A binder for this bacterial UPF0033 domain-containing protein faces a mixed surface: strands bearing aliphatic, aromatic and charged side chains lie beside loops rich in acidic residues. The problem is to cover nonpolar groups without stranding charges away from water.

The target sequence is: MNGQSEAQGPPNECFDSSCPREAGEHEDRYPDAEWDAGDMGCGELVMHLRLRLKPMRPGQLFKLIARDPGAREDLPAWCRLTGHRLVYADHPVYIFARREE

The starting nanobody is: QLQLVESGGGLVQAGGSMRLSCAASGTIIRFFMGWHRQAPGKQRELVARILVDVTRYDDSVKGRFTISRDNTKNTVYLQMNSLKVEDTAVYYCAADDVRRSSVRGGTPQYWGQGTQVTVSS

Every structure and outcome here is computed by a prediction model, with nothing measured in a laboratory. Numbering runs sequentially along each chain, without an antibody scheme. Substitutions are always in the binder, whose three variable loops are called CDRs.

Binder L51 in CDR2 rests against target L61 and I95, while S102 in CDR3 hydrogen-bonds to target E34. What do L51E and S102F together do to predicted binding?

They impair it greatly, and no reliable pose emerges. Placing a charge against nonpolar residues and removing a hydrogen-bonding hydroxyl could both be costly, but their effects cannot be separated.

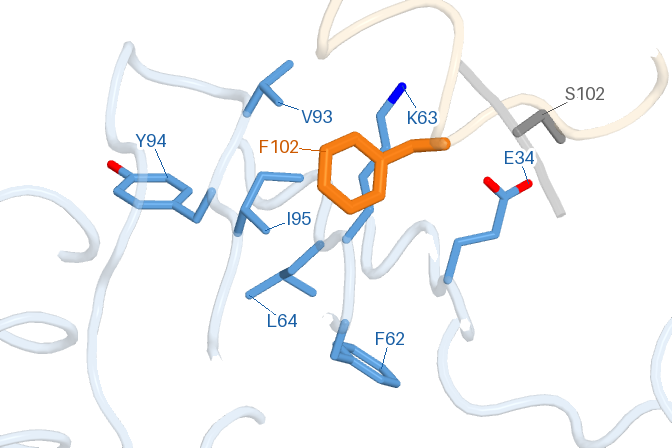
S102F is overlaid on the earlier pose near target E34, K63 and V93, with the old side chain gray, the new one orange and target residues blue. Each close-up shows one of several predicted models, with close polar atoms joined by dashes; a bond that most other predictions lack is treated as absent in the text.

Binder D53 in CDR2 forms a salt bridge with target R85. Does D53L help, hurt or make no difference?

It hurts predicted binding. Leucine finds no lasting contact, so the lost charge pair is the likely cost.

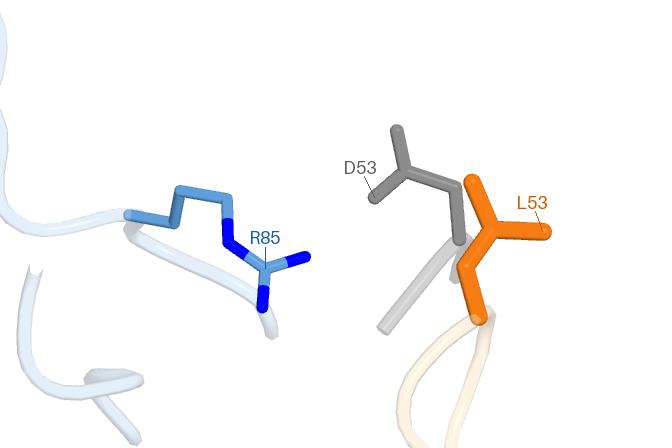
D53L is shown with target R85.

In CDR3, R99 pairs with target D90, touches V93 and hydrogen-bonds through its backbone to K63. Binder V103 lies along target R29 and P31 through E34, making backbone hydrogen bonds. Which is predicted to bind more tightly, the start or a variant with R99F and V103T?

The variant, and both substitutions carry forward. F99 lies against target Y88, D90 and V93, T103 has no stable contact, and binder R100 now bonds to target K63. Aromatic packing may outweigh the lost interactions, though neither substitution is tested alone.

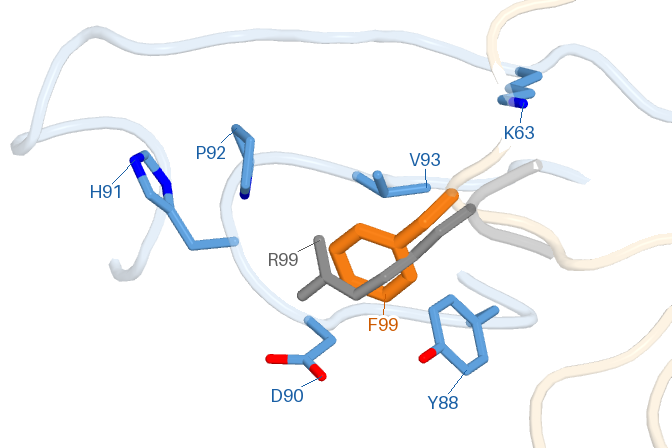
R99F is shown with target Y88, D90 and V93.

Suppose D53W replaces the aspartate paired with target R85. What happens to predicted binding?

It falls sharply. Tryptophan touches target R85 and V87, but the pose shifts and binder H36 loses target Y30. The added bulk apparently cannot replace the salt bridge.

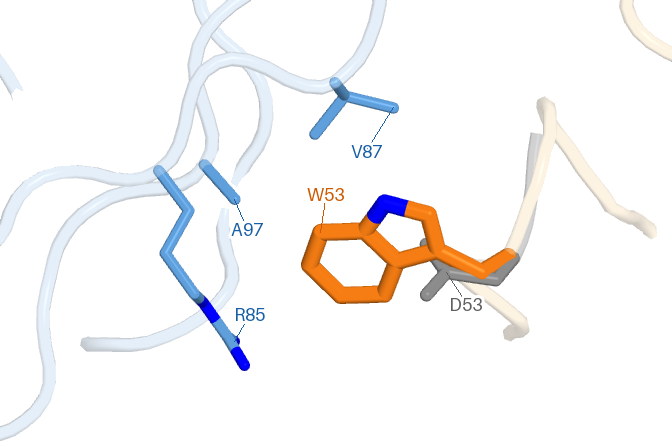
D53W is shown with target R85, V87 and A97.

Neither T103 nor Q109 in CDR3 touches the target consistently. If T103V and Q109D are made, does predicted binding suffer?

Yes, it does. Valine regains its backbone bonds to target R29 and E34, while binder V98 loses target V93. D109 makes no stable contact. Extra negative charge may be unwelcome near an acidic target, but either substitution could be responsible.

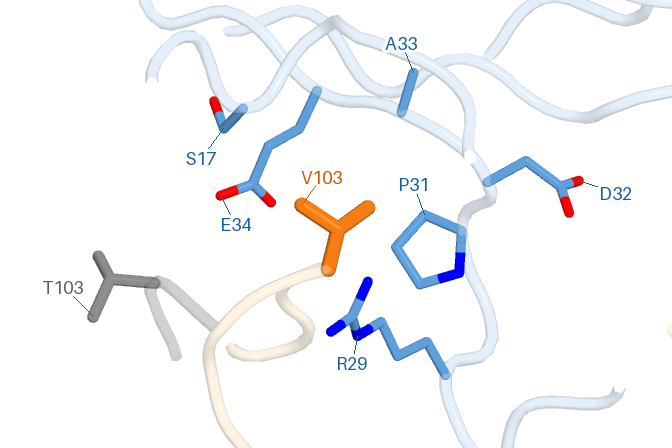
T103V is shown with target S17, R29 and P31 through E34.

Binder D53 still pairs with target R85. How does D53I affect predicted binding?

It impairs it severely. Isoleucine only grazes R85, and binder L51 and V52 lose target V87. Three uncharged replacements all fare worse, which points to the charge pair.

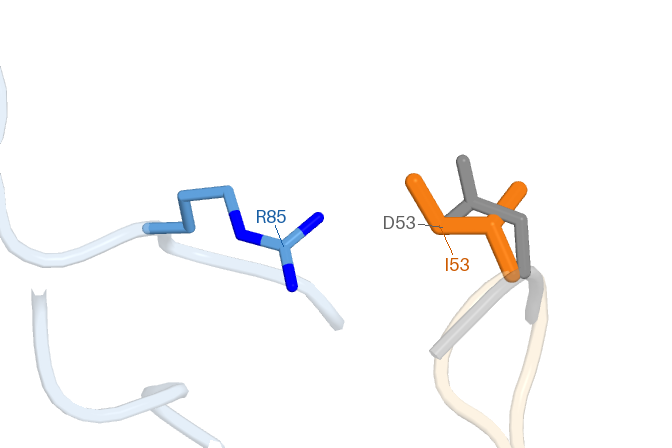
D53I is shown with target R85.

Binder F99 covers target Y88, D90 and V93. Is F99S helpful, harmful or neutral?

It is predicted to be harmful. Serine makes a backbone hydrogen bond to target K63, but the ring's packing disappears and the shifted binder loses framework contacts with target Y30. A large nonpolar face seems useful here.

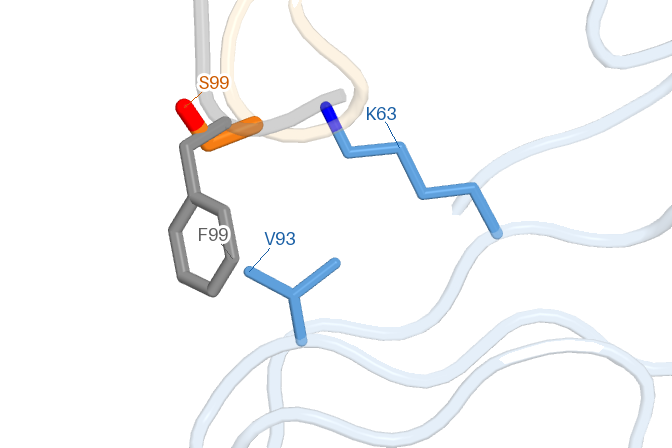
F99S is shown with target K63 and V93.

R30 in CDR1 leans on target Y88. Which should bind more tightly, the R30F variant or the best design so far?

They look equivalent in the prediction, so R30 stays. Phenylalanine also meets Y88, in a shifted pose, suggesting that this contact needs no positive charge.

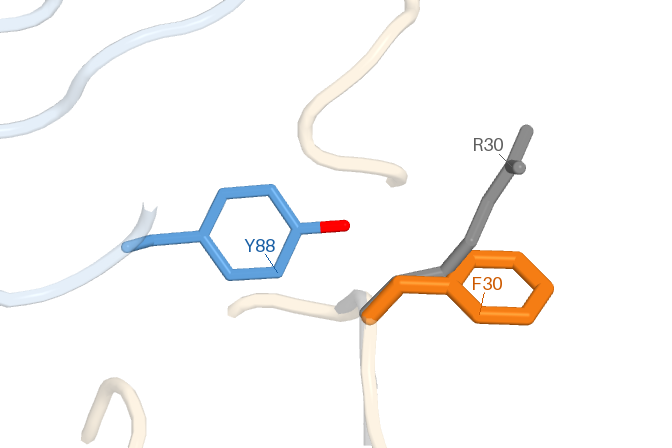
R30F is shown with target Y88.

V98 in CDR3 nestles against target Y88, V93 and I95, its backbone bonded to K63. What happens when V98I is introduced?

Predicted binding decreases. Isoleucine keeps all those partners except V93, but the pose moves and binder L46 leaves target Y30. The space may be too tight for another carbon.

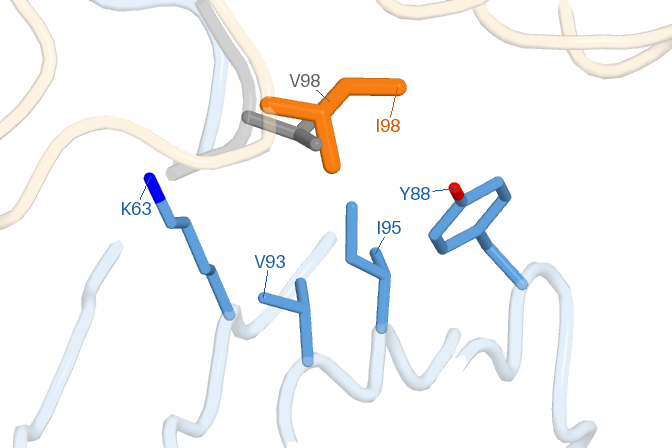
V98I is shown with target K63, Y88, V93 and I95.

S101 in CDR3 has no persistent target partner. Would binding suffer with S101P?

No, it is predicted to improve, and proline is kept. It makes no persistent contact either, so contacts do not explain the gain. Its restricted backbone may steady the loop.

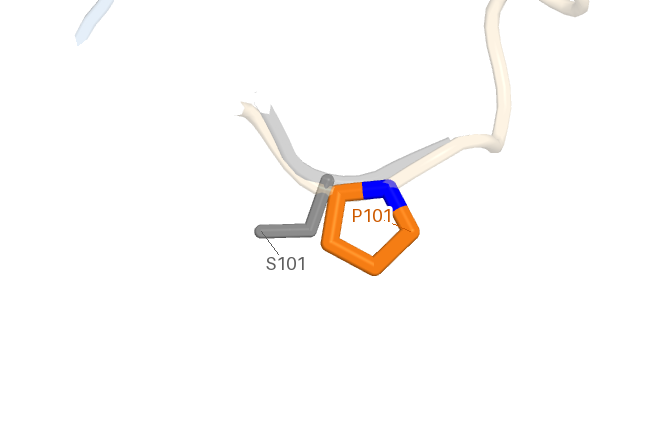
S101P is shown with no target residue close enough to draw.

G106 in CDR3 brushes target D28 and R29. What does G106E do to predicted binding?

It has essentially no effect, and glycine stays. Glutamate makes no lasting contact and may simply face water.

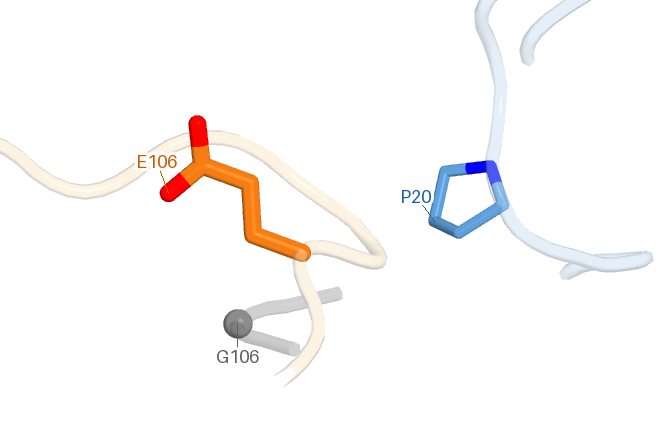
G106E is shown with target P20.

D96 in CDR3 sits against target Y30. Does D96L help, hurt or leave binding alone?

It helps predicted binding and carries forward. Leucine also meets Y30, and in the adjusted pose binder G106 and target Y30 share a backbone hydrogen bond. A hydrocarbon probably suits the aromatic ring better than a carboxylate, which is costly to strip of water.

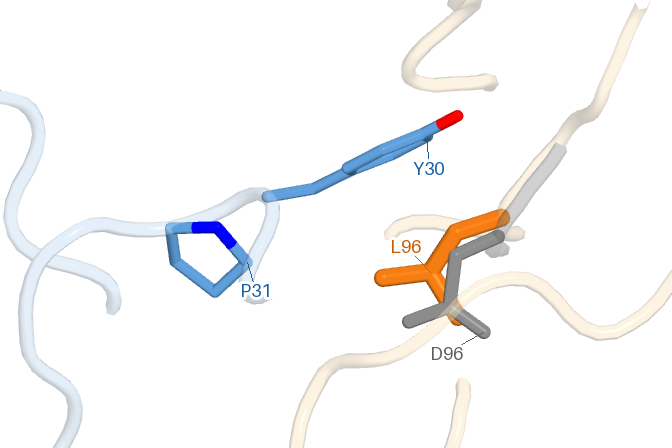
D96L is shown with target Y30 and P31.

F32 in CDR1 touches target Y30, P31 and I95. R49 in CDR2 contacts target Y30 and L61, bonds to the Y30 backbone and pairs with D32. Which is expected to bind more tightly, a variant with F32P and R49Y or the best design so far?

The best design so far, by a wide margin. The pose shifts, P32 retains only target Y30, and Y49 keeps the packing but loses both polar interactions. Either loss could matter.

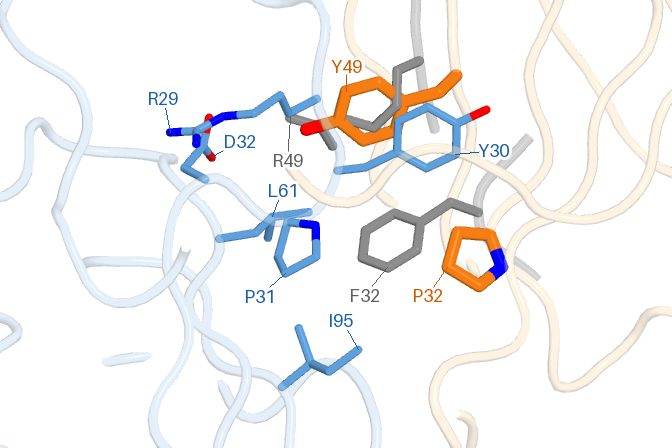
F32P and R49Y are shown with target Y30, P31, D32, L61 and I95.

R56 in CDR2 pairs with target D32 and bonds to the E27 and R29 backbones, while binder V98 sits against target Y88, V93 and I95. What follows from introducing R56H and V98D?

Predicted binding drops steeply. In a shifted pose, H56 has no steady partner, and D98 forms a salt bridge with target K63 but approaches negatively charged E34. One new charge pair probably cannot repay the combined losses and repulsion.

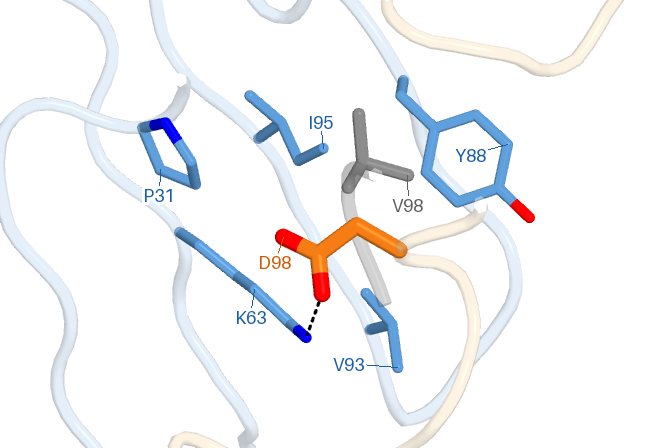
V98D is shown with target K63, Y88, V93 and I95.

V52 in CDR2 touches target V87. If V52Y is made, does predicted binding suffer?

Yes. Tyrosine reaches target Y88 as well as V87, but binder V98 loses target V93. The larger ring may disturb neighboring packing.

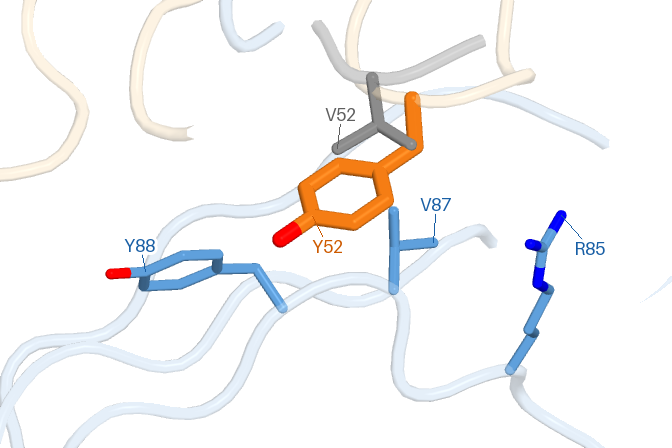
V52Y is shown with target R85, V87 and Y88.

Binder G106 now shares a backbone hydrogen bond with target Y30. How does G106S affect predicted binding?

Hardly at all, so glycine remains. Serine keeps that bond, touches target R29 and P31, and hydrogen-bonds to E34. These additions may merely replace interactions with water.

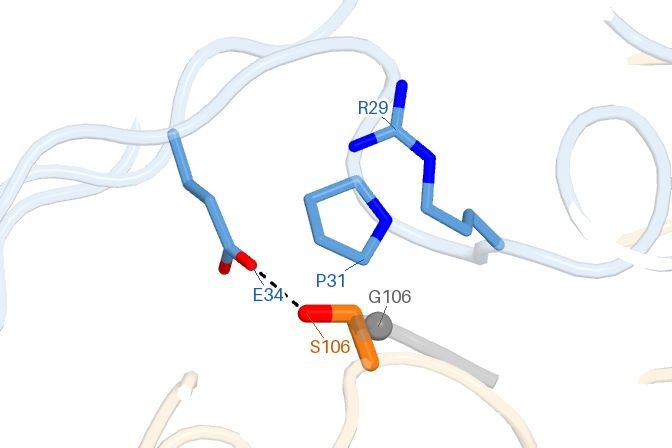
G106S is shown with target R29, P31 and E34.

Binder F32 spans target Y30, P31 and I95. Is F32H a help, a hindrance or neutral?

It is a large hindrance to predicted binding. Histidine holds only Y30, the pose moves, and binder L46, R49 and R56 each lose a contact. Together with the proline variant, this suggests that a large nonpolar ring is needed to bridge the target's loop and strand.

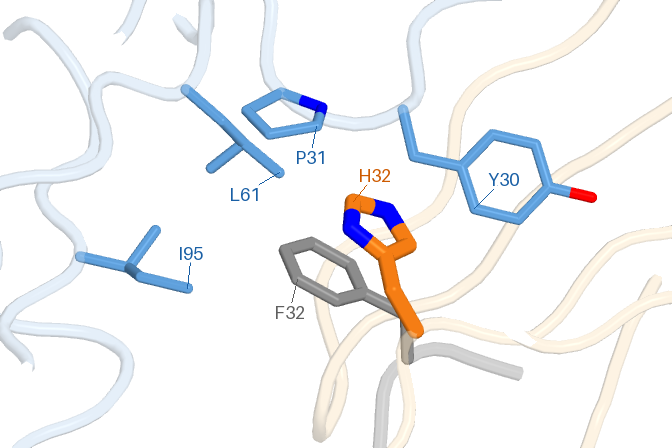
F32H is shown with target Y30, P31, L61 and I95.

M33 in CDR1 just grazes target Y30. Would M33I weaken binding?

No, predicted binding holds steady, and methionine stays. Isoleucine is equally peripheral. Binder G34 gains a backbone bond to target Y30 while binder L46 loses one to target D28, perhaps an even trade.

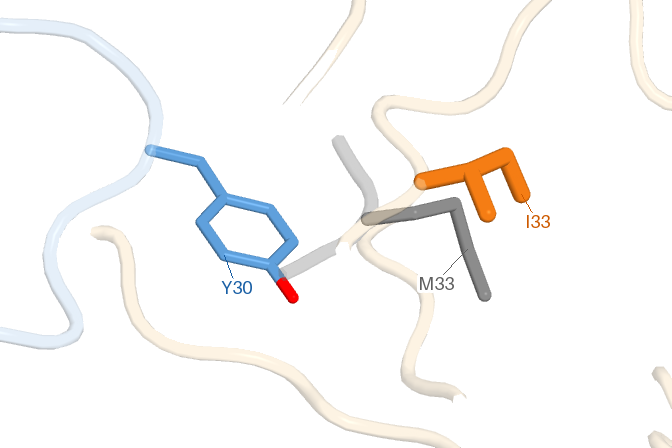
M33I is shown with target Y30.

The best design overall carries D96L, F99 from R99F, S101P and V103T. It ranks far above the start, with a confidently predicted interface.

Its sequence is: QLQLVESGGGLVQAGGSMRLSCAASGTIIRFFMGWHRQAPGKQRELVARILVDVTRYDDSVKGRFTISRDNTKNTVYLQMNSLKVEDTAVYYCAALDVFRPSTRGGTPQYWGQGTQVTVSS

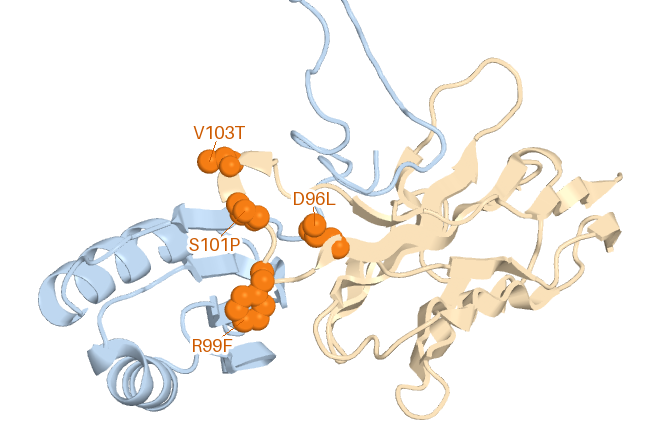
The final complex shows the target in pale blue and the binder in pale orange, with side chains that differ from the start as orange spheres.

The predictions favor a binder that surrounds target Y30 with nonpolar F32 and L96, supported by framework H36 and L46. Against the target's strands, they favor compact V98 and aromatic F99, with L51 covering target L61, V87 and I95. Proline suits binder position 101, while positions 30, 33 and 106 tolerate the replacements tried.

Among charges, the clearest preference is for acidic D53 opposite target R85. Binder R49 and R56 opposite target D32 also look worth keeping, although they, like L51, are changed only in paired substitutions. The things to avoid are hydrophobic replacements at binder position 53, extra bulk at 52 or 98, smaller polar residues at 32 or 99, and probably acidic side chains against the target's nonpolar patch.